Side-chain edits in a nanobody against a Neisseriaceae protein

The target is the oxidoreductase-like domain-containing protein from Neisseriaceae.

Target sequence: MDTTLKTKAEALLGEPLLNDPVRPESWECCGSDCGDACIQTIYRDEKARYDAQQKKLQSLNLSEGG

Starting nanobody, numbered sequentially rather than by an antibody scheme: QVQLQESGGGLVQPGSSLRLSCAASGFTSDDYLEYWVRQAPGKGPEWVSSIRVDSGRINYATSVKGRFSISRDNPSKTLYLQMNSLRPEDSAVYYCARYDYDEDDGNPTFKRYRGQGTQVTVSS

Every structure and every verdict on binding here comes from prediction, not measurement.

Q: Step 1 puts glutamate in place of Arg112, in the binder's CDR3. Keep or toss?

A: Toss; predicted binding worsens greatly. Arg112 forms salt bridges with the target's Glu25 and Glu28 and rests against its Pro24 and Ile39. The variant cannot be docked with confidence, but a negative charge would probably repel both glutamates.

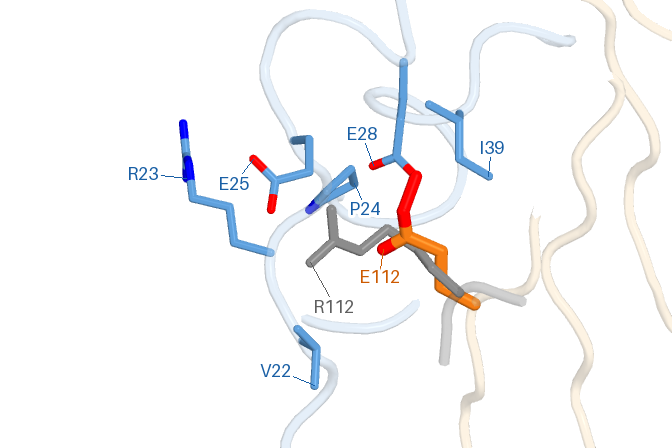
Glutamate (orange) in place of the binder's Arg112 (gray), with target residues including Glu25 and Glu28 in blue. Throughout, dashed lines are the polar contacts of just the one model drawn; the text goes by what most predictions agree on, which may be fewer bonds.

Q: With isoleucine in place of Leu33 in CDR1 and phenylalanine in place of Arg112, would binding remain the same?

A: No, it is predicted to fall sharply. Leu33 lies against the target's Ala37, Ile39 and Ile42, where isoleucine's branching might fit differently, and phenylalanine cannot form salt bridges. No reliable pose emerges, and neither edit can be singled out.

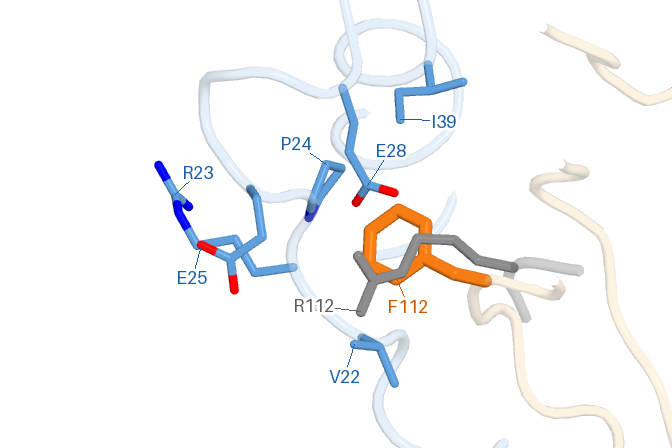
Phenylalanine in place of Arg112, beside the target's Pro24, Glu25 and Glu28.

Q: Might tryptophan in place of Tyr35, in CDR1, be expected to make binding poorer?

A: Yes, poorer binding is expected. Tyr35 hydrogen-bonds to the target's Glu28 and leans on both it and Ile39. Where tryptophan would sit is uncertain, but its larger ring lacks the hydroxyl and may not reproduce that bond.

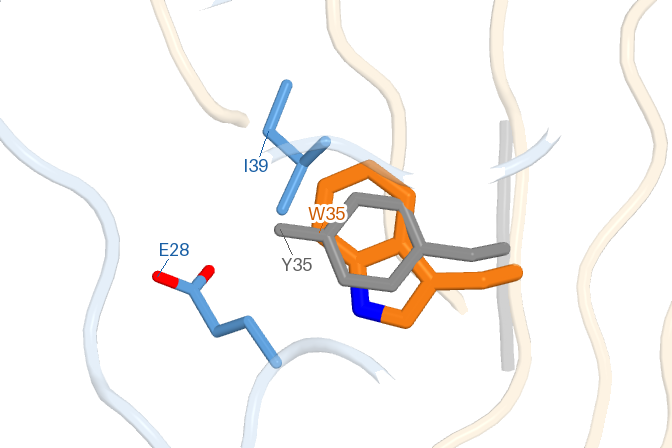
Tryptophan in place of Tyr35, with the target's Glu28 and Ile39.

Q: Step 4 tries methionine in place of Tyr99, in CDR3. Keep or toss?

A: Toss; modelled binding is far worse. Tyr99 hydrogen-bonds to the backbone of the target's Val22 and nestles against its helical Ile39, Ile42 and Tyr43. Methionine offers neither ring nor hydroxyl, which may be why no convincing complex results.

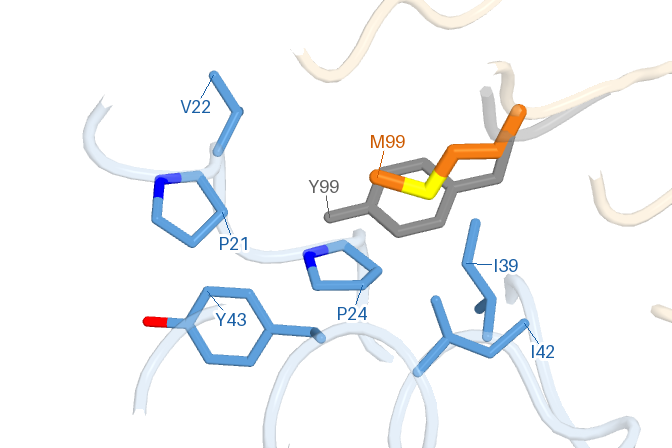
Methionine in place of Tyr99, among the target's Val22, Ile39, Ile42 and Tyr43.

Q: If tyrosine in place of Asn59, in CDR2, were the only difference from the working design, would binding remain the same?

A: No, it is predicted to decrease. Asn59 hydrogen-bonds to the backbone of the target's Cys34. Tyrosine is plausibly too long for that bond, though there is no dependable pose to check.

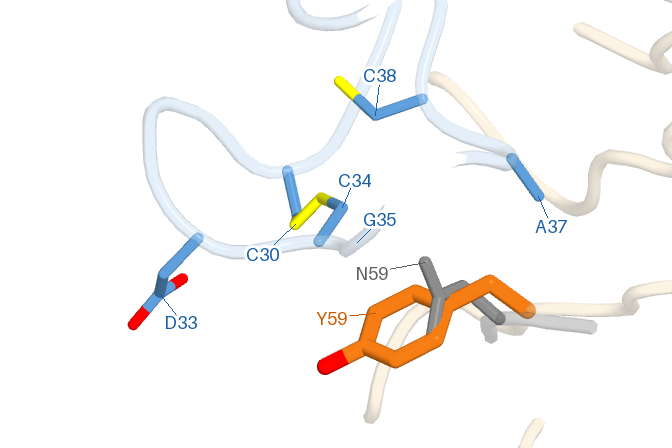
Tyrosine in place of Asn59, near the target's Cys34 and Ala37.

Q: Might the variant with glutamine in place of Asp104, in CDR3, bind more poorly?

A: No; predicted binding is similar. Asp104 uses its backbone to hydrogen-bond to the target's Asn19, while glutamine makes no lasting contact, so that bond seems to matter little. The starting sequence remains the working design.

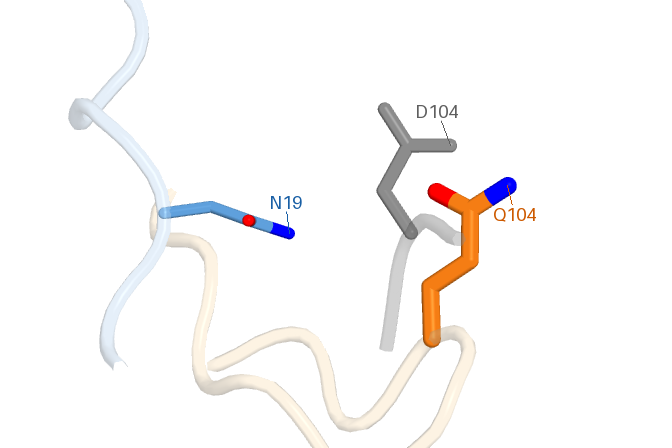
Glutamine in place of Asp104, with the target's Asn19.

Q: Step 7 pairs histidine in place of Tyr35 with lysine in place of Arg112. Keep or toss?

A: Toss; computed binding drops steeply, and the pose is unresolved. Both original residues engage the target's Glu28 and Ile39. Shorter replacements might reach them less well, but this step cannot divide the blame.

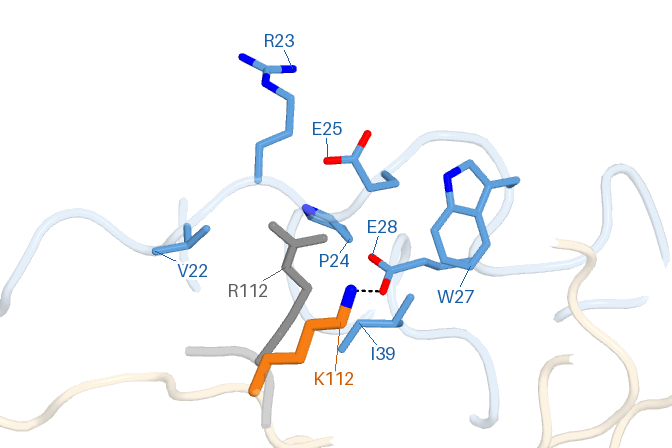
Lysine in place of Arg112, one of the paired edits, near the target's Glu25, Glu28 and Ile39.

Q: If tyrosine in place of Pro108, in CDR3, were the only edit, would binding stay the same?

A: No, it is predicted to increase, and this becomes the working design. Pro108 touches the target's Pro16 and Leu18 and pairs backbone to backbone with its Asn19. Tyrosine gives up the Leu18 contact, keeps the others and adds a backbone hydrogen bond with the target's Leu17. Proline has no backbone NH to donate, so supplying one may explain the gain, even as the binder's Asn107 loses its bond to the target's Lys6.

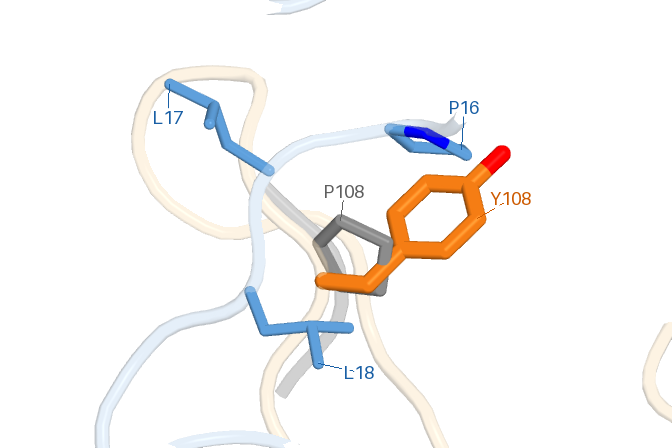
Tyrosine in place of Pro108, alongside the target's Pro16, Leu17 and Leu18.

Q: Might histidine in place of Tyr35, together with tyrosine in place of Asn59, weaken binding?

A: Yes, far poorer binding is expected, with no trustworthy pose. The hydrogen bonds to the target's Glu28 and Cys34 are both at risk. Tyr59 alone costs less in step 5, which suggests that histidine adds harm, although the working design has since changed.

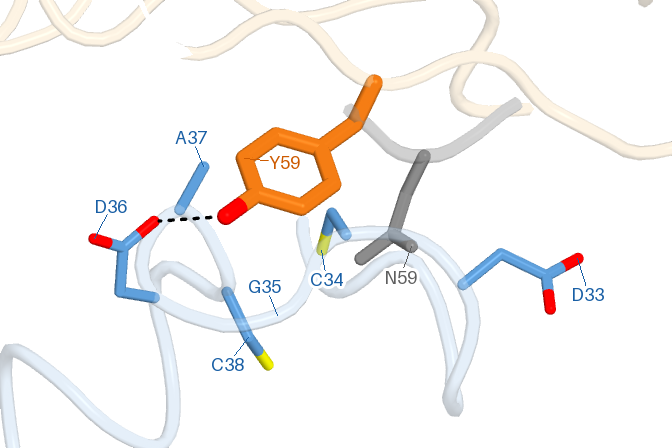
Tyrosine in place of Asn59, one of the paired edits, by the target's Cys34, Asp36 and Ala37.

Q: Step 10 puts phenylalanine in place of Tyr99. Keep or toss?

A: Toss; predicted binding is much worse, and the binder cannot be placed reliably. The ring survives and only the hydroxyl goes, which points to the hydrogen bond with the target's Val22 backbone as a key anchor.

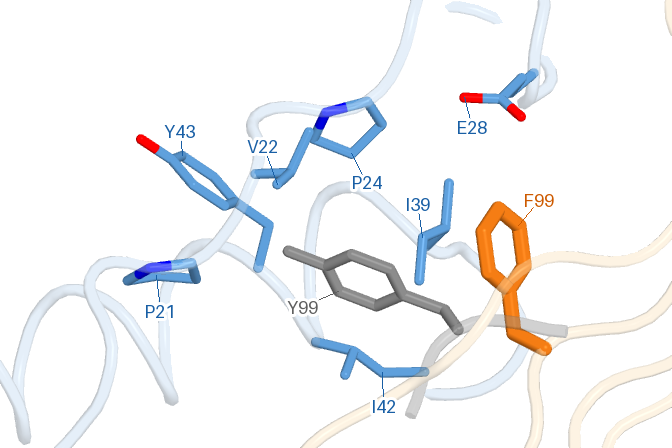
Phenylalanine in place of Tyr99, with the target's Val22, Ile39, Ile42 and Tyr43.

Q: With arginine in place of Tyr101 and lysine in place of Arg112, both in CDR3, would binding remain the same?

A: No, it is predicted to rise, and both edits join the working design. Tyr101 has no stable contact, whereas arginine forms a salt bridge with the target's helical Glu46, despite lying near its positive Arg49. Lys112 keeps the bridge to the target's Glu28, loses the one to Glu25, and trades contact with Pro24 and Ile39 for Val22. The binder's Asn107 also regains its bond to the target's Lys6 and meets Leu18. Neither edit earns the credit alone, but lysine's acceptability here casts further suspicion on His35 in step 7.

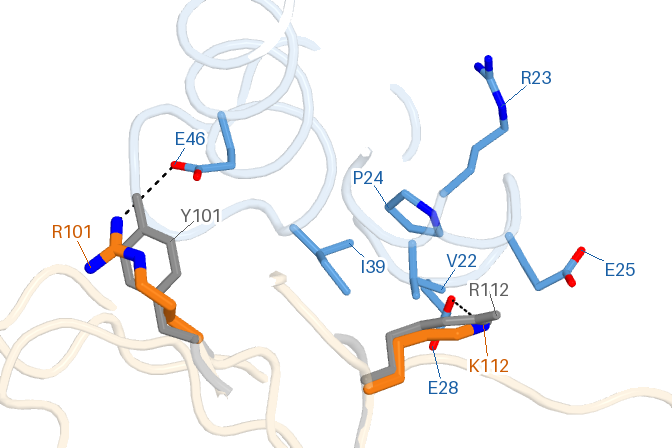
Arginine in place of Tyr101 and lysine in place of Arg112, with the target's Val22, Glu28 and Glu46.

Q: Might tryptophan in place of Asn107, in CDR3, give poorer binding?

A: No; modelled binding is similar, and the edit is not carried forward. Asn107 hydrogen-bonds to the target's Lys6 and Asn19, while tryptophan simply lies across Met1, Lys6, Leu17, Leu18 and Asn19. Elsewhere, the binder's Asn59 gains a bond to the target's Ala37 backbone and the binder's Asp104 loses its bond to Asn19. Broader packing may offset the lost polar contacts.

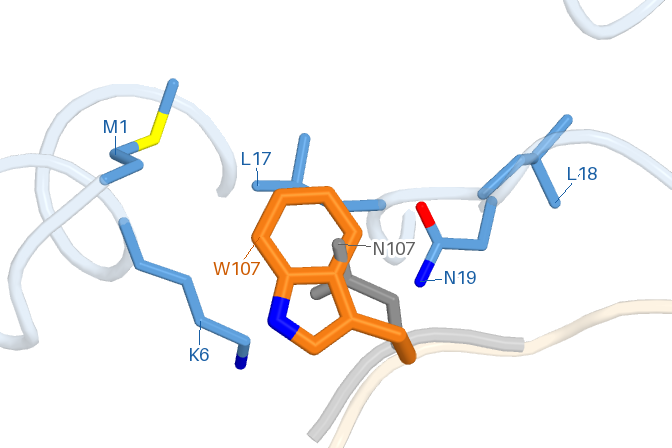
Tryptophan in place of Asn107, with the target's Met1, Lys6, Leu17, Leu18 and Asn19.

Q: Step 13 tries isoleucine in place of Ser50, in CDR2. Keep or toss?

A: Toss; predicted binding worsens. Serine only grazes the target's Ala37, and isoleucine presses against it. But the binder's Leu33 and Arg52 both lose touch with that alanine, and Arg52 loses its bond to the target's Asp36 backbone. The added bulk seems to crowd out its neighbours.

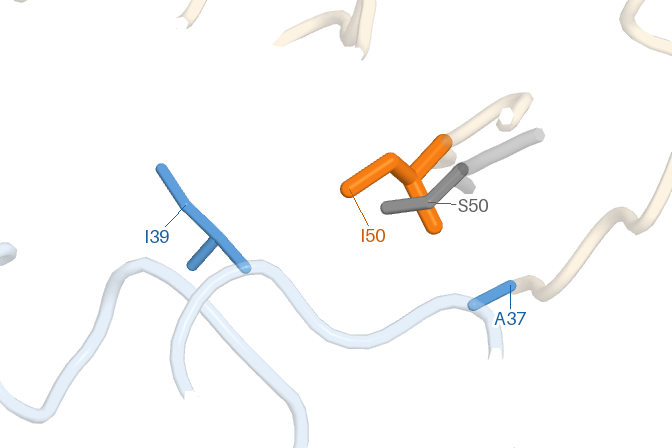
Isoleucine in place of Ser50, next to the target's Ala37 and Ile39.

Q: If arginine in place of Tyr99 were the only difference, would binding hold steady?

A: No, it is predicted to decrease greatly, leaving no credible pose. A flexible, charged side chain probably suits the target's Ile39, Ile42 and Tyr43 poorly, and may miss tyrosine's bond to Val22.

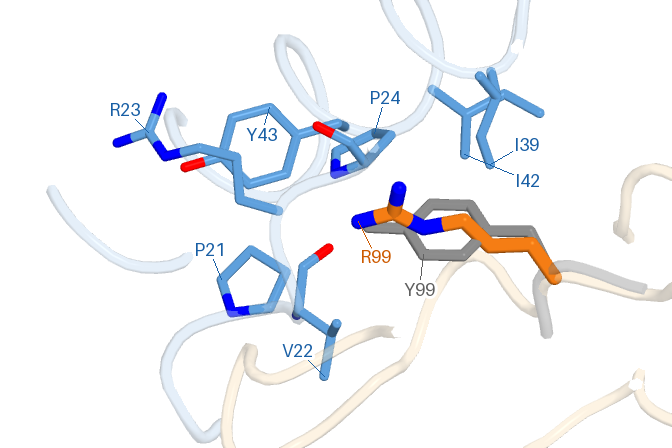
Arginine in place of Tyr99, laid onto the earlier design's pose by the target's Val22, Ile39 and Tyr43.

Q: Might lysine in place of Tyr99, plus methionine in place of Phe110 in CDR3, make binding poorer?

A: Yes, much poorer binding is expected. Phe110 pairs its backbone with the target's Val22 and rests on Ile42 and Glu46; the variant's contacts cannot be established. Losing Tyr99 could account for the whole drop, so methionine's effect is unknown.

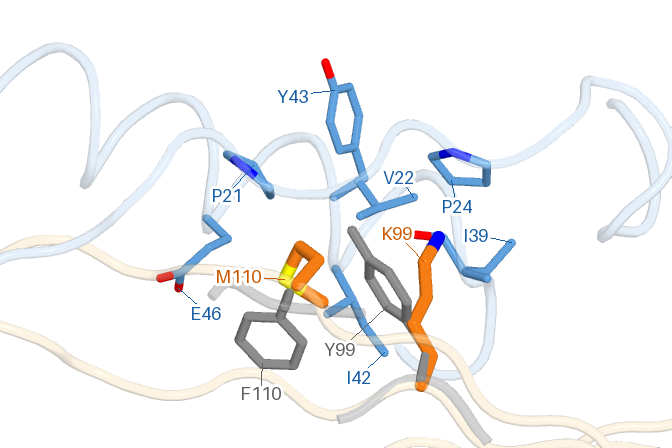
Lysine in place of Tyr99 and methionine in place of Phe110, laid onto the earlier design's pose with the target's Val22, Ile42 and Glu46.

Q: Step 16 puts serine in place of Tyr108. Keep or toss?

A: Keep; predicted binding improves, and serine enters the working design. The backbone bonds with the target's Leu17 and Asn19 persist while contact with Pro16 goes, suggesting that the backbone matters here more than the ring. The binder's Arg52 also loses its bond to the target's Asp36. These contacts do not explain why serine does better.

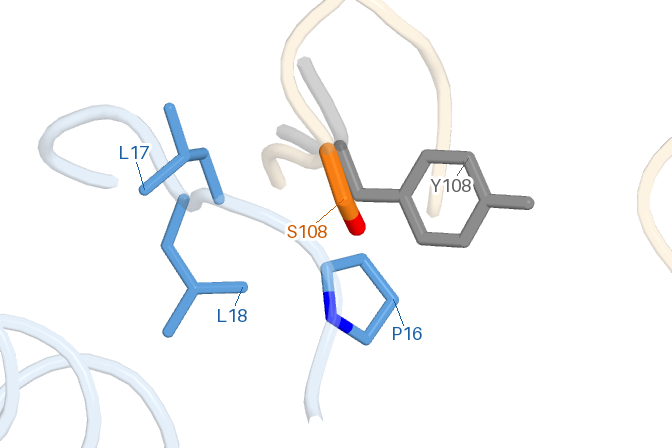
Serine in place of Tyr108, alongside the target's Pro16, Leu17 and Leu18.

Q: With valine in place of Asp102, in CDR3, would binding remain the same?

A: Yes, it is predicted to stay about the same, so the working design keeps aspartate. Neither residue holds a persistent contact, and a new touch between the binder's Lys111 and the target's Val22 brings no evident benefit.

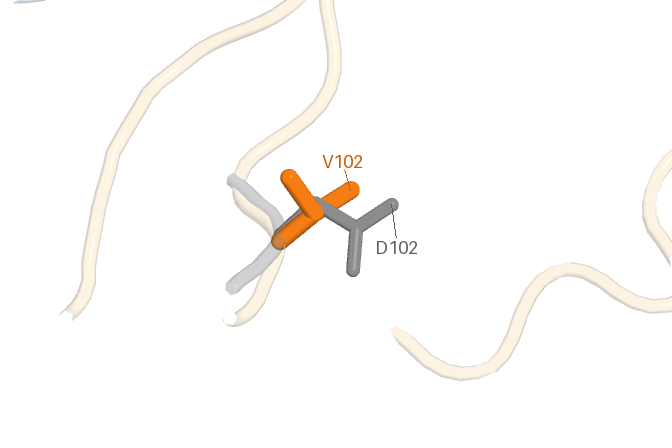
Valine in place of Asp102, with no target residue near enough to draw.

The best design overall has arginine in place of Tyr101, serine in place of Pro108 and lysine in place of Arg112. It is predicted to bind far better than the start, with moderate confidence in its modelled interface.

Its sequence: QVQLQESGGGLVQPGSSLRLSCAASGFTSDDYLEYWVRQAPGKGPEWVSSIRVDSGRINYATSVKGRFSISRDNPSKTLYLQMNSLRPEDSAVYYCARYDRDEDDGNSTFKKYRGQGTQVTVSS

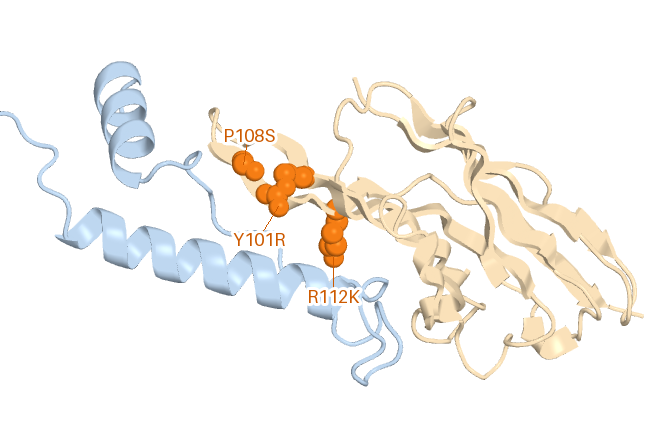
The whole final complex, with the target pale blue, the binder pale orange and the side chains that differ from the start as orange spheres.

What, then, does this target want? The predictions most consistently favor tyrosine at binder position 99, with its ring against the target's helix and its hydroxyl available to the Val22 backbone. They also favor the binder's Tyr35 and a positive side chain at 112, both facing the target's Glu28. Arginine at 101, reaching the target's Glu46, is favored in combination with Lys112. At 108 they prefer serine, with a backbone free to pair with the target's Leu17 and Asn19, and in CDR2 a small Ser50 and a hydrogen-bonding Asn59.

The binder's Leu33 and Phe110 supply hydrophobic contact, as do its framework Val37, Pro45 and Trp47 around the target's Trp27 to Cys30, though none is tested alone. Binder positions 102, 104 and 107 tolerate the edits tried. The predictions argue against replacing Tyr99 or Tyr35, putting a negative charge at 112, keeping proline at 108, or adding bulk at 50 or 59.